# Nanobody substitutions against a Paracoccus transferrin-binding protein-like solute binding protein

The target is a transferrin-binding protein-like solute binding protein from Paracoccus sp.

Target sequence: MACLFVAACGGGGGSSVTPVDPVAPSFNALMAESRAFYGTYAGDGKLSDNLTPQMPVAGNFNYQGTALLWTGDKINNTSLDTPDMDTVVAAGRLSATADIAGNSITGQITDFKSATGQPMVSGSVGVGGTISDNSYIGTPTGQLNIGINRYNVTGGSVIGHFVGDYARGTAGIVAGNLNEGAETFMMTYTGER

Starting nanobody, numbered sequentially along the chain: QVQLQESGGGLVQAGGSLRLSCAASGTPFIIISMGWYRQAPGKEREFVATISDSGGTKYADSVKGRFTISRDNAKNTVYLQMNSLKPEDTAVYYCAVYAIDLSRGYRVADYWGQGTQVTVSS

Modelled complex:
């Protein structure tokens, strides 16, 4: 049912009108944003062909973007440079902040939307790491819930890059351990400032 | 790609000990976790032990207290010390590694060894 977006509360006795929260992006909308990033930054097919050639010496940069999740045997068929978009389990939102002079980037992946036929996914995965030139490495953190299963992120690696001029974009891969190695997962993420 | 070399299997009498080794080599990679699985004739492959990059270990109940997993990060090598061996430990033991392959567009995959036979006589 469509909710009227005006303060349509009746007359002087009306309760305060609370704005309706915007509908969160669908899985397909997140996938389209991810594809657009690859169209912009992959050049002739690889993000590694478009790594930031000259990093800024300072700045606090805020990146917004998307993330893609794979689990199980589908992990073996995908990569950061050429993600297998047809086998994504779920997509999420990336928000990250880089402190260039401090050589750090910290981000979170949240708000997952599952592909058709896949279990519901929720949680928060921490990403980022220590910056060296146009790359960074770190350890993922957080929680990932897949269907009825509740997992803690207990280790793994984050490897990321800055892409485009002046670190306009960032992209990275997460290979993670869940519940001390009981399960594994893989994610990619992409974002722009 | 990542290649795994297992060693240390063989024939041993019940109550004896063996130490398995598995060295990872090949293209540049970052190892996330390493472990051992085994498969006895006519049975499905089963989990034995894992060690994560944070140092956490996990063991199957059937080997807990008898087997110890460890790793040497400088050599990218995982070990399985197997003590108090029983005939039911007889199996092909497989090394498994979960890693990021830096040379293949940052691909993540499970890599498996060819297996080493462990036979425990009564």
């Amino acid at each position: 049912m469509a909710c009227l977006f005006v303060a349509a509360c009746g007359g002087g006795g009306g309760s305060s009108v609370t704005p309706v929260d915007p509908v969160a992006p669908s899985f397909n909308a997140l996938m389209a944003e991810s594809r657009a990033f690859y169209g912009t930054y992959a050049g002739d097919g690889k993000l590694s062909d478009n790594l930031t050639p000259q990093m800024p010496v300072a700045g606090n940069f805020n990146y917004q973007g998307t993330a893609l999740l794979w689990t199980g045997d589908k992990i073996n068929n995908t990569s950061l440079d050429t993600p297998d978009m047809d086998t994504v389990v779920a997509a999420g939102r990336l928000s990250a902040t880089a402190d260039i002079a401090g050589n750090s980037i910290t981000g979170q992946i949240t708000d997952f939307k599952s592909a058709t036929g896949q279990p519901m996914v929720s949680g928060s995965v921490g990403v980022g790491g220590t910056i060296s030139d146009n790359s960074y490495i770190g350890t993922p953190t957080g929680q990932l819930n897949i269907g009825i299963n509740r997992y803690n992120v207990t280790g793994g690696s984050v490897i990321g890059h800055f892409v485009g001029d002046y670190a306009r974009g960032t992209a990275g891969i997460v290979a993670g351990n869940l519940n001390e190695g009981a399960e594994t997962f893989m994610m990619t993420y992409t974002g722009e400032r | 790609q990542v290649q795994l070399q297992e060693s240390g299997g063989g024939l041993v009498q019940a109550g004896g000990s063996l130490r398995l080794s598995c060295a990872a080599s090949g293209t540049p990679f970052i190892i996330i976790s390493m472990g051992w699985y085994r498969q006895a004739p006519g049975k499905e492959r089963e989990f034995v032990a894992t060690i994560s990059d944070s140092g956490g270990t996990k063991y199957a109940d059937s080997v807990k207290g008898r087997f110890t997993i460890s790793r040497d990060n400088a050599k990218n090598t995982v070990y399985l010390q197997m003590n108090s061996l029983k005939p039911e430990d007889t199996a092909v033991y497989y090394c498994a590694v979960y890693a990021i392959d830096l040379s293949r567009g940052y691909r993540v995959a499970d890599y498996w060894g060819q297996g080493t036979q462990v036979t425990v006589s009564s």

Every structure and effect on binding described here comes from computation, not from experiment.

## D53→E/G105→R

The binder's D53, in CDR2, hydrogen-bonds to the backbone of target G156. G105, in CDR3, makes backbone-to-backbone hydrogen bonds with target L80 and D81. With both replaced, the predicted outcome for binding is a decline.

The candidate cannot be placed reliably on the target, so its contacts are unknown. Arginine may crowd a close backbone pairing, or the longer glutamate may overshoot G156. The starting design remains the baseline.

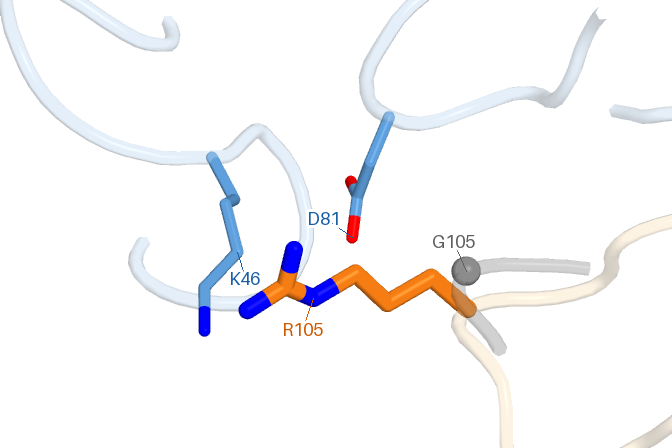
Binder G105→R with target K46 and D81, with the old side chain in gray, the new one in orange and target residues in blue. Only one of the repeated predictions is pictured each time, with dashes for its possible hydrogen bonds; the discussion ignores those that don't recur across predictions.

## L102→I/Y106→R

In CDR3, L102 only grazes target I159, while Y106 lies against target L80, I159, H161 and I173 and hydrogen-bonds to H161. In this variant, the binder's predicted hold on the target is much weaker.

No dependable binding mode emerges. A charged, flexible arginine is plausibly a poor replacement for a ring on this largely nonpolar patch, though L102→I may contribute. Neither substitution is kept.

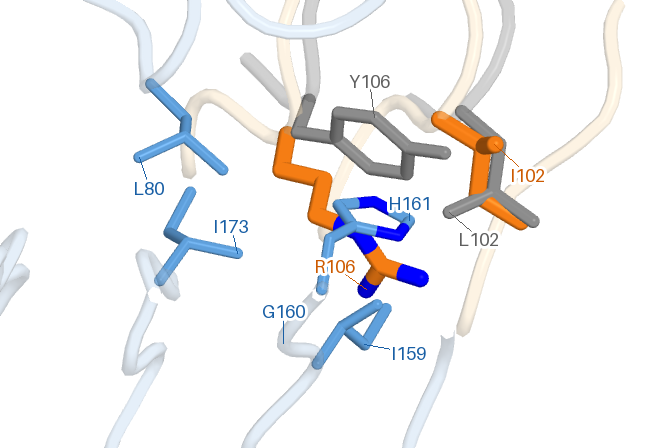
Binder Y106→R and L102→I, laid onto the baseline's pose, with target L80, I159, H161 and I173.

## D53→S/V108→T

The binder's D53 bonds to the target's G156 backbone, and V108 in CDR3 sits among target I75, I173, A175 and M186. The bottom line is greatly improved predicted binding.

S53 keeps the G156 bond with a smaller, uncharged side chain. T108 still touches M186 and now hydrogen-bonds to the I75 backbone, while the binder's I100 gains contact with target I173. Threonine has roughly valine's shape, and its hydroxyl probably satisfies a backbone group that valine cannot. The pair shares the credit and enters the baseline.

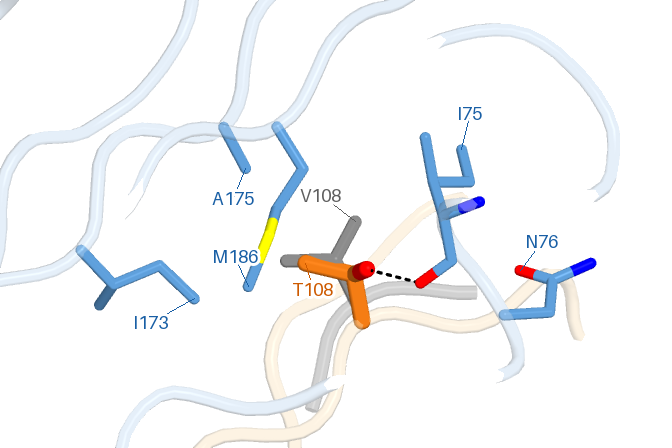
Binder V108→T with target I75, N76, I173, A175 and M186.

## Y98→R/R104→Q

Y98 in CDR3 rests on target I75, A175 and T184 and hydrogen-bonds to the F185 backbone. The binder's R104 just brushes target S79. The computed binding verdict is much worsened.

R98 still reaches I75 and T184 and bonds to T184, but loses A175 and the F185 bond. Q104 is as marginal as the arginine was. The lost ring and its well-placed hydroxyl are the likelier cause, and the baseline stands.

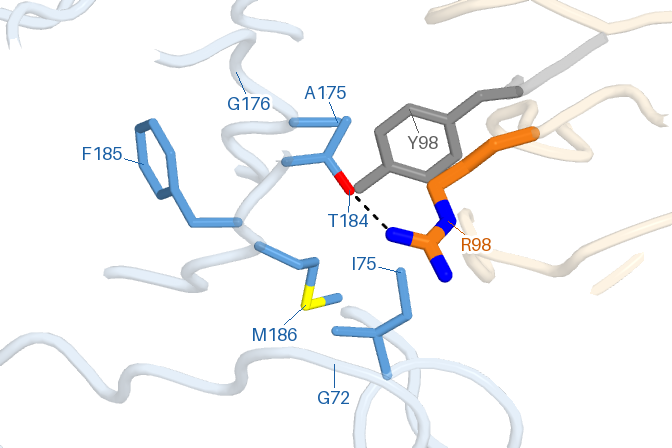
Binder Y98→R with target I75, A175, T184 and F185.

## S54→D/D110→I

S54 in CDR2 hydrogen-bonds to the backbone of target T154, and D110 in CDR3 has only slight contact with target N76. Under these substitutions, the interface is predicted to become stronger.

D54 gives up the T154 bond and lightly touches target G155. I110 leans on target I75, and its backbone bonds to N76. Putting a nonpolar side chain in place of a charge beside I75 could explain the gain, but it is not tested alone. Both are carried forward.

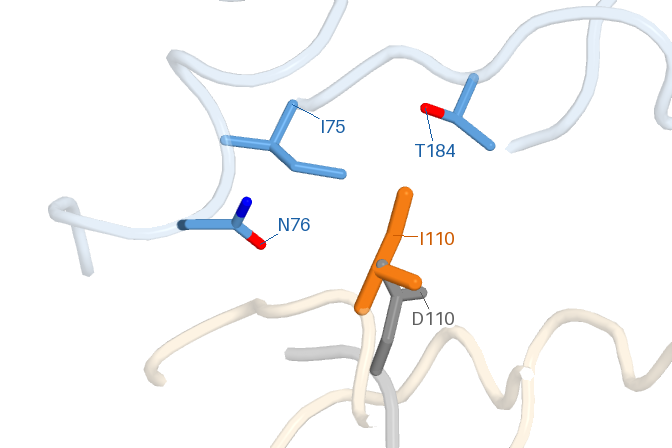
Binder D110→I with target I75, N76 and T184.

## T50→N/K58→N

In CDR2, T50 contacts target G181 and K58 contacts target A182. The variant is annotated as roughly affinity-preserving in the prediction.

N50 is left with a faint touch on G181, while N58 shifts to target E180 and hydrogen-bonds to its backbone. The new bond may offset the lost packing. The baseline is unchanged.

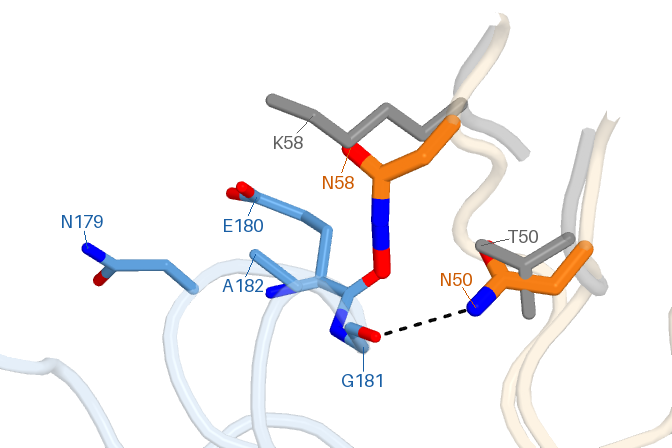
Binder K58→N and T50→N with target N179, E180, G181 and A182.

## S52→G/I100→F

S52 in CDR2 skims target N177, and I100 in CDR3 fits against target I173 and A175. When both are changed, the expected outcome for binding is a steep decline.

The modelled complex is too uncertain to give contacts. Phenylalanine may be too bulky for the space isoleucine fills, and glycine may loosen CDR2. Both are dropped.

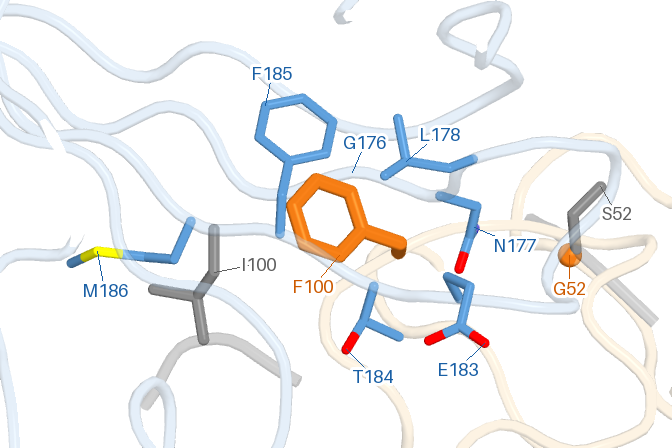
Binder I100→F and S52→G, laid onto the baseline's pose, with target G176, N177, T184 and M186.

## I32→Y/R107→K

I32 in CDR1 covers target G156, A175 and G176, and its backbone bonds to target N177. The binder's R107 lies against target S79. Here the binder's modelled hold on the target is far weaker.

Y32 keeps the packing but not the N177 bond. K107 stays on S79 and adds a bond to the target's N76 backbone. Elsewhere, the binder's Y98 loses its I75 contact and its F185 bond, suggesting that the larger residue at 32 displaces it. The candidate is set aside.

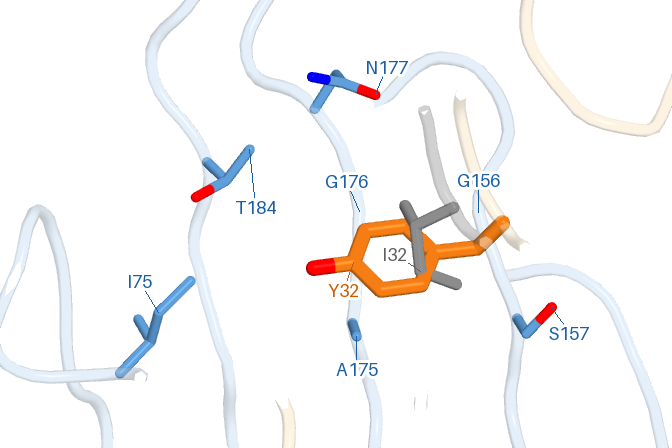
Binder I32→Y with target I75, G156, A175, G176 and N177.

## P28→F/S52→T

P28 in CDR1 has no consistent contact with the target, and the binder's S52 only skims target N177. The net result is improved predicted binding.

F28 also makes no lasting contact, but T52 settles against N177. The binder's T50 and D54 gain bonds to the backbones of target G181 and G155, respectively, and Y98 gains contact with target G176. Threonine's extra methyl may seat CDR2 more firmly, although an indirect effect of F28 cannot be excluded. This candidate becomes the baseline.

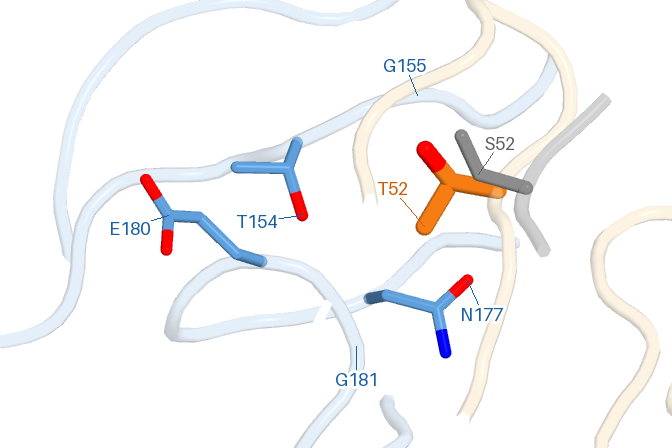
Binder S52→T with target G155, N177, E180 and G181.

## A109→P/I110→V

In CDR3, A109 lightly touches target I75 and N76, while I110 rests on I75 and bonds to N76 through its backbone. The predicted verdict on binding is sharply worsened.

P109 only brushes N76, and V110 keeps the backbone bond but loses I75. Other contacts shift: the binder's I100 gains target I159, for example, while T50 and D54 lose their hydrogen bonds. Valine may be too short, or proline may distort the loop. The baseline holds.

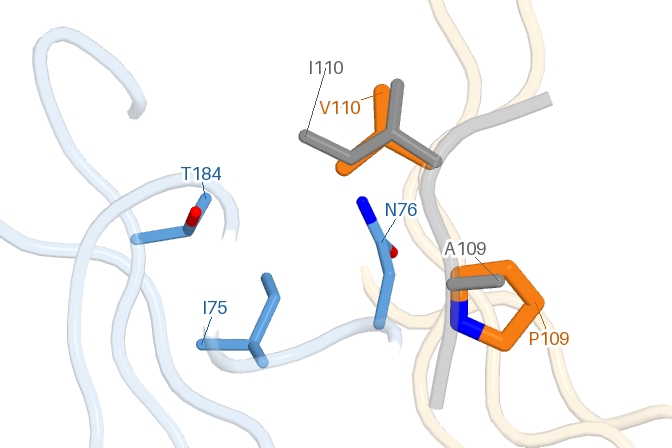
Binder I110→V and A109→P with target I75, N76 and T184.

## K58→A/T108→V

The binder's K58 lies along target E180 and A182. T108 bonds to the target's I75 backbone, pairs backbone to backbone with target T78 and touches target M186. With these substitutions, the interface is expected to become much weaker.

A58 retains only A182. V108 contacts I75 and M186 without the hydrogen bonds to I75 and T78, and the binder's T50 loses its bond to target G181. Weaker anchoring of either loop could be responsible, and neither change is adopted.

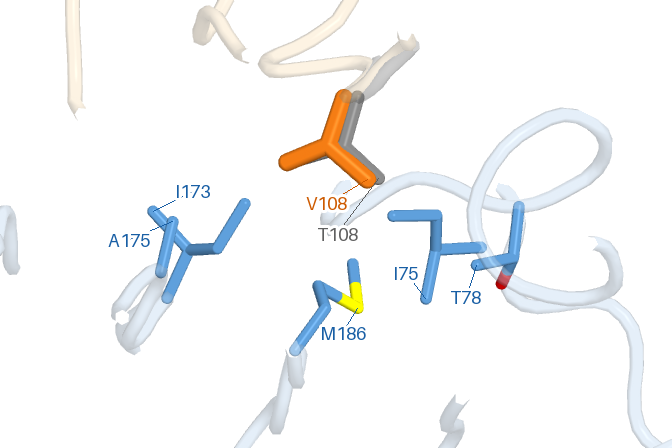
Binder T108→V with target I75, T78, I173, A175 and M186.

## T57→M/K58→H

In CDR2, T57 makes glancing contact with target E180, and K58 touches E180 and target A182. The variant is predicted to be strongly affinity-lowering.

It has no trustworthy pose, so contacts cannot explain the result. A longer side chain next to a rigid ring might fit poorly against this target loop. The baseline stays.

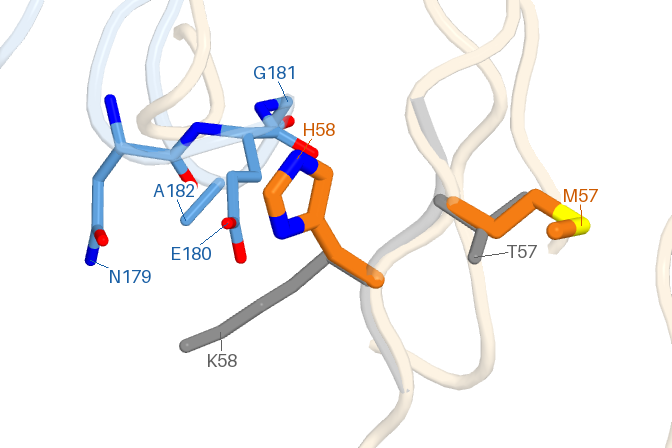
Binder K58→H and T57→M, laid onto the baseline's pose, with target N179, E180, G181 and A182.

## I32→R/T52→N

The binder's I32 covers target G156, A175 and G176, and T52 sits against target N177. Changing both brings a large decline in predicted binding.

Where this candidate would bind is unclear. As with tyrosine earlier, a large residue at 32 may not fit this flat surface, and arginine would also bring a charge to it. N52 may share the blame, and both are discarded.

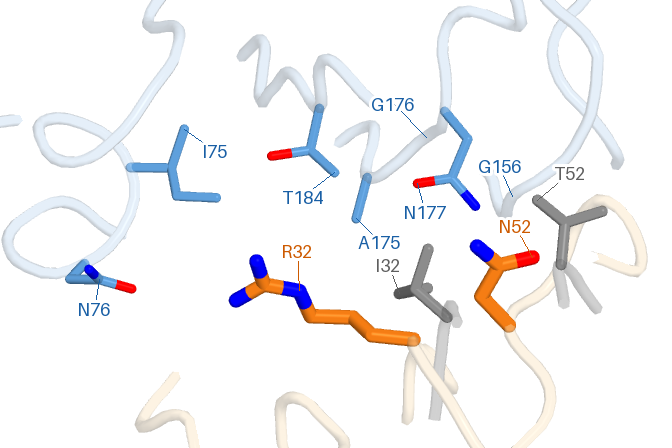
Binder I32→R and T52→N with target G156, A175, G176 and N177.

## S33→A/R107→S

S33 in CDR1 hydrogen-bonds to target N177, and R107 in CDR3 bonds to the target's N76 backbone. The binder's computed hold on the target is about the same in this variant.

Both bonds go: A33 grazes N177 and S107 lies against target S79. The binder's K58 gains a bond to target N179, while Y98 loses target G176. The original bonds appear dispensable, or their loss is compensated. The baseline is retained.

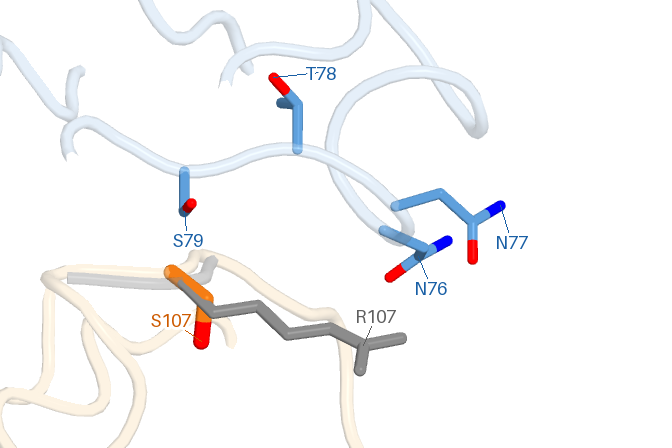
Binder R107→S with target N76, N77, T78 and S79.

## D54→G/T108→V

The binder's D54 touches target G155 and bonds to its backbone. T108 bonds to the backbones of target I75 and T78 and touches M186. The upshot is far poorer predicted binding.

G54 makes no persistent contact. V108 nestles among target I75, I173, A175 and M186 but loses its hydrogen bonds, and the binder's I32 and Y98 both lose target G176. Extra nonpolar contact apparently does not make up for the bonds lost at 54 and 108. Neither substitution is kept.

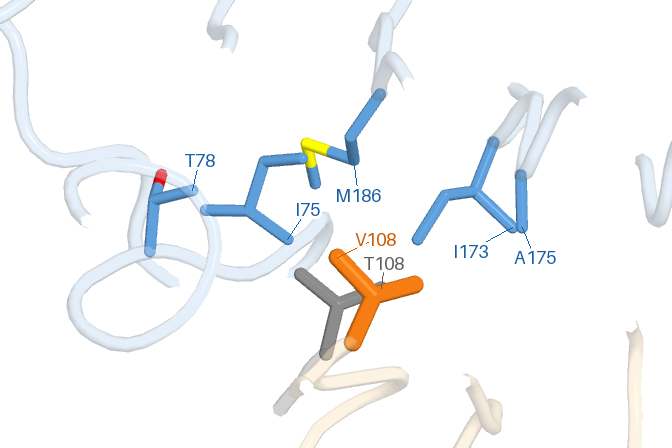
Binder T108→V with target I75, T78, I173, A175 and M186.

## K58→S/T108→V

The binder's K58 contacts target E180 and A182, and T108 holds the backbones of target I75 and T78 while touching M186. The modelled binding verdict is much worsened.

S58 keeps only E180, V108 touches I75 and M186 without hydrogen bonds, and the binder's T50 and D54 lose their bonds to the target backbone. Every return to valine at 108 accompanies a large predicted loss, which points to the threonine hydroxyl, although a second substitution is always present. The baseline is unchanged.

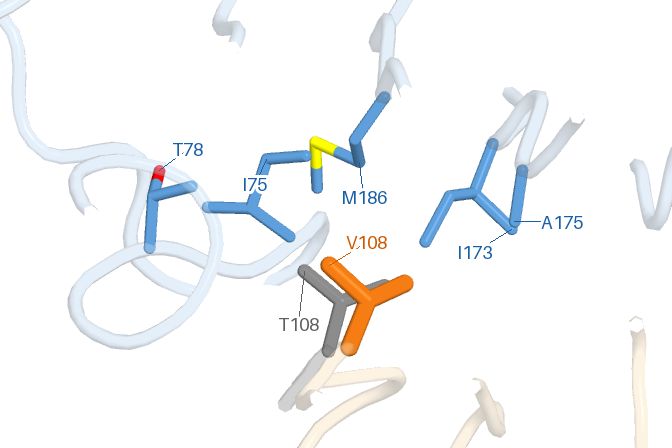
Binder T108→V with target I75, T78, I173, A175 and M186.

## The resulting design

The best design carries P28→F/S52→T/D53→S/S54→D/V108→T/D110→I. It is predicted to bind far better than the starting nanobody, and its interface is modelled with confidence.

Final sequence: QVQLQESGGGLVQAGGSLRLSCAASGTFFIIISMGWYRQAPGKEREFVATITSDGGTKYADSVKGRFTISRDNAKNTVYLQMNSLKPEDTAVYYCAVYAIDLSRGYRTAIYWGQGTQVTVSS

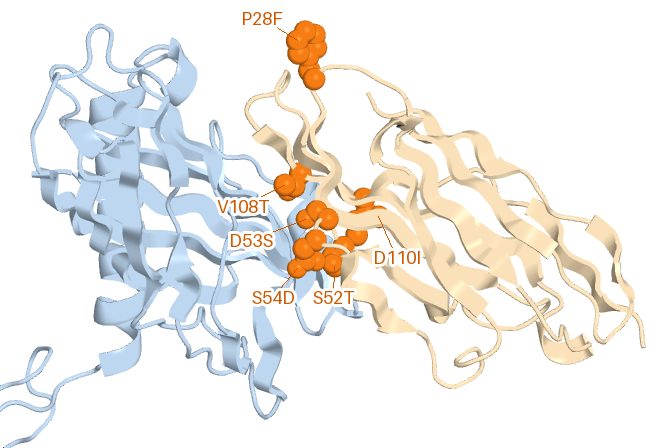
The whole final complex, with the target in pale blue, the binder in pale orange and side chains that differ from the start as orange spheres.

## What the target wants from a binder

The predictions favor a binder that covers the target's nonpolar residues closely and hydrogen-bonds to its exposed backbone. Because substitutions come in pairs, the preferences at single positions are inferences.

CDR3 carries much of the interface. The predictions favor tyrosine at 98, reaching the target's F185 backbone, and at 106, over target L80, I159, H161 and I173. They favor glycine at 105 for the close pairing with target L80 and D81, threonine at 108 for the I75 backbone, and isoleucine at 100 and 110 for nonpolar packing.

In CDR1, isoleucine at 32 suits the flat patch at target G156, A175 and G176. In CDR2, short polar side chains are favored: T52 against target N177, and S53 and D54 at the backbones of target G156 and G155. The binder's S33 and R107 tolerate smaller replacements together, and T50 and K58 tolerate a joint change to asparagine.

The predictions argue against bulky residues at binder positions 32, 100 and 105, arginine in place of Y98 or Y106, and valine at 108. A109→P/I110→V and T57→M/K58→H are also disfavored as pairs.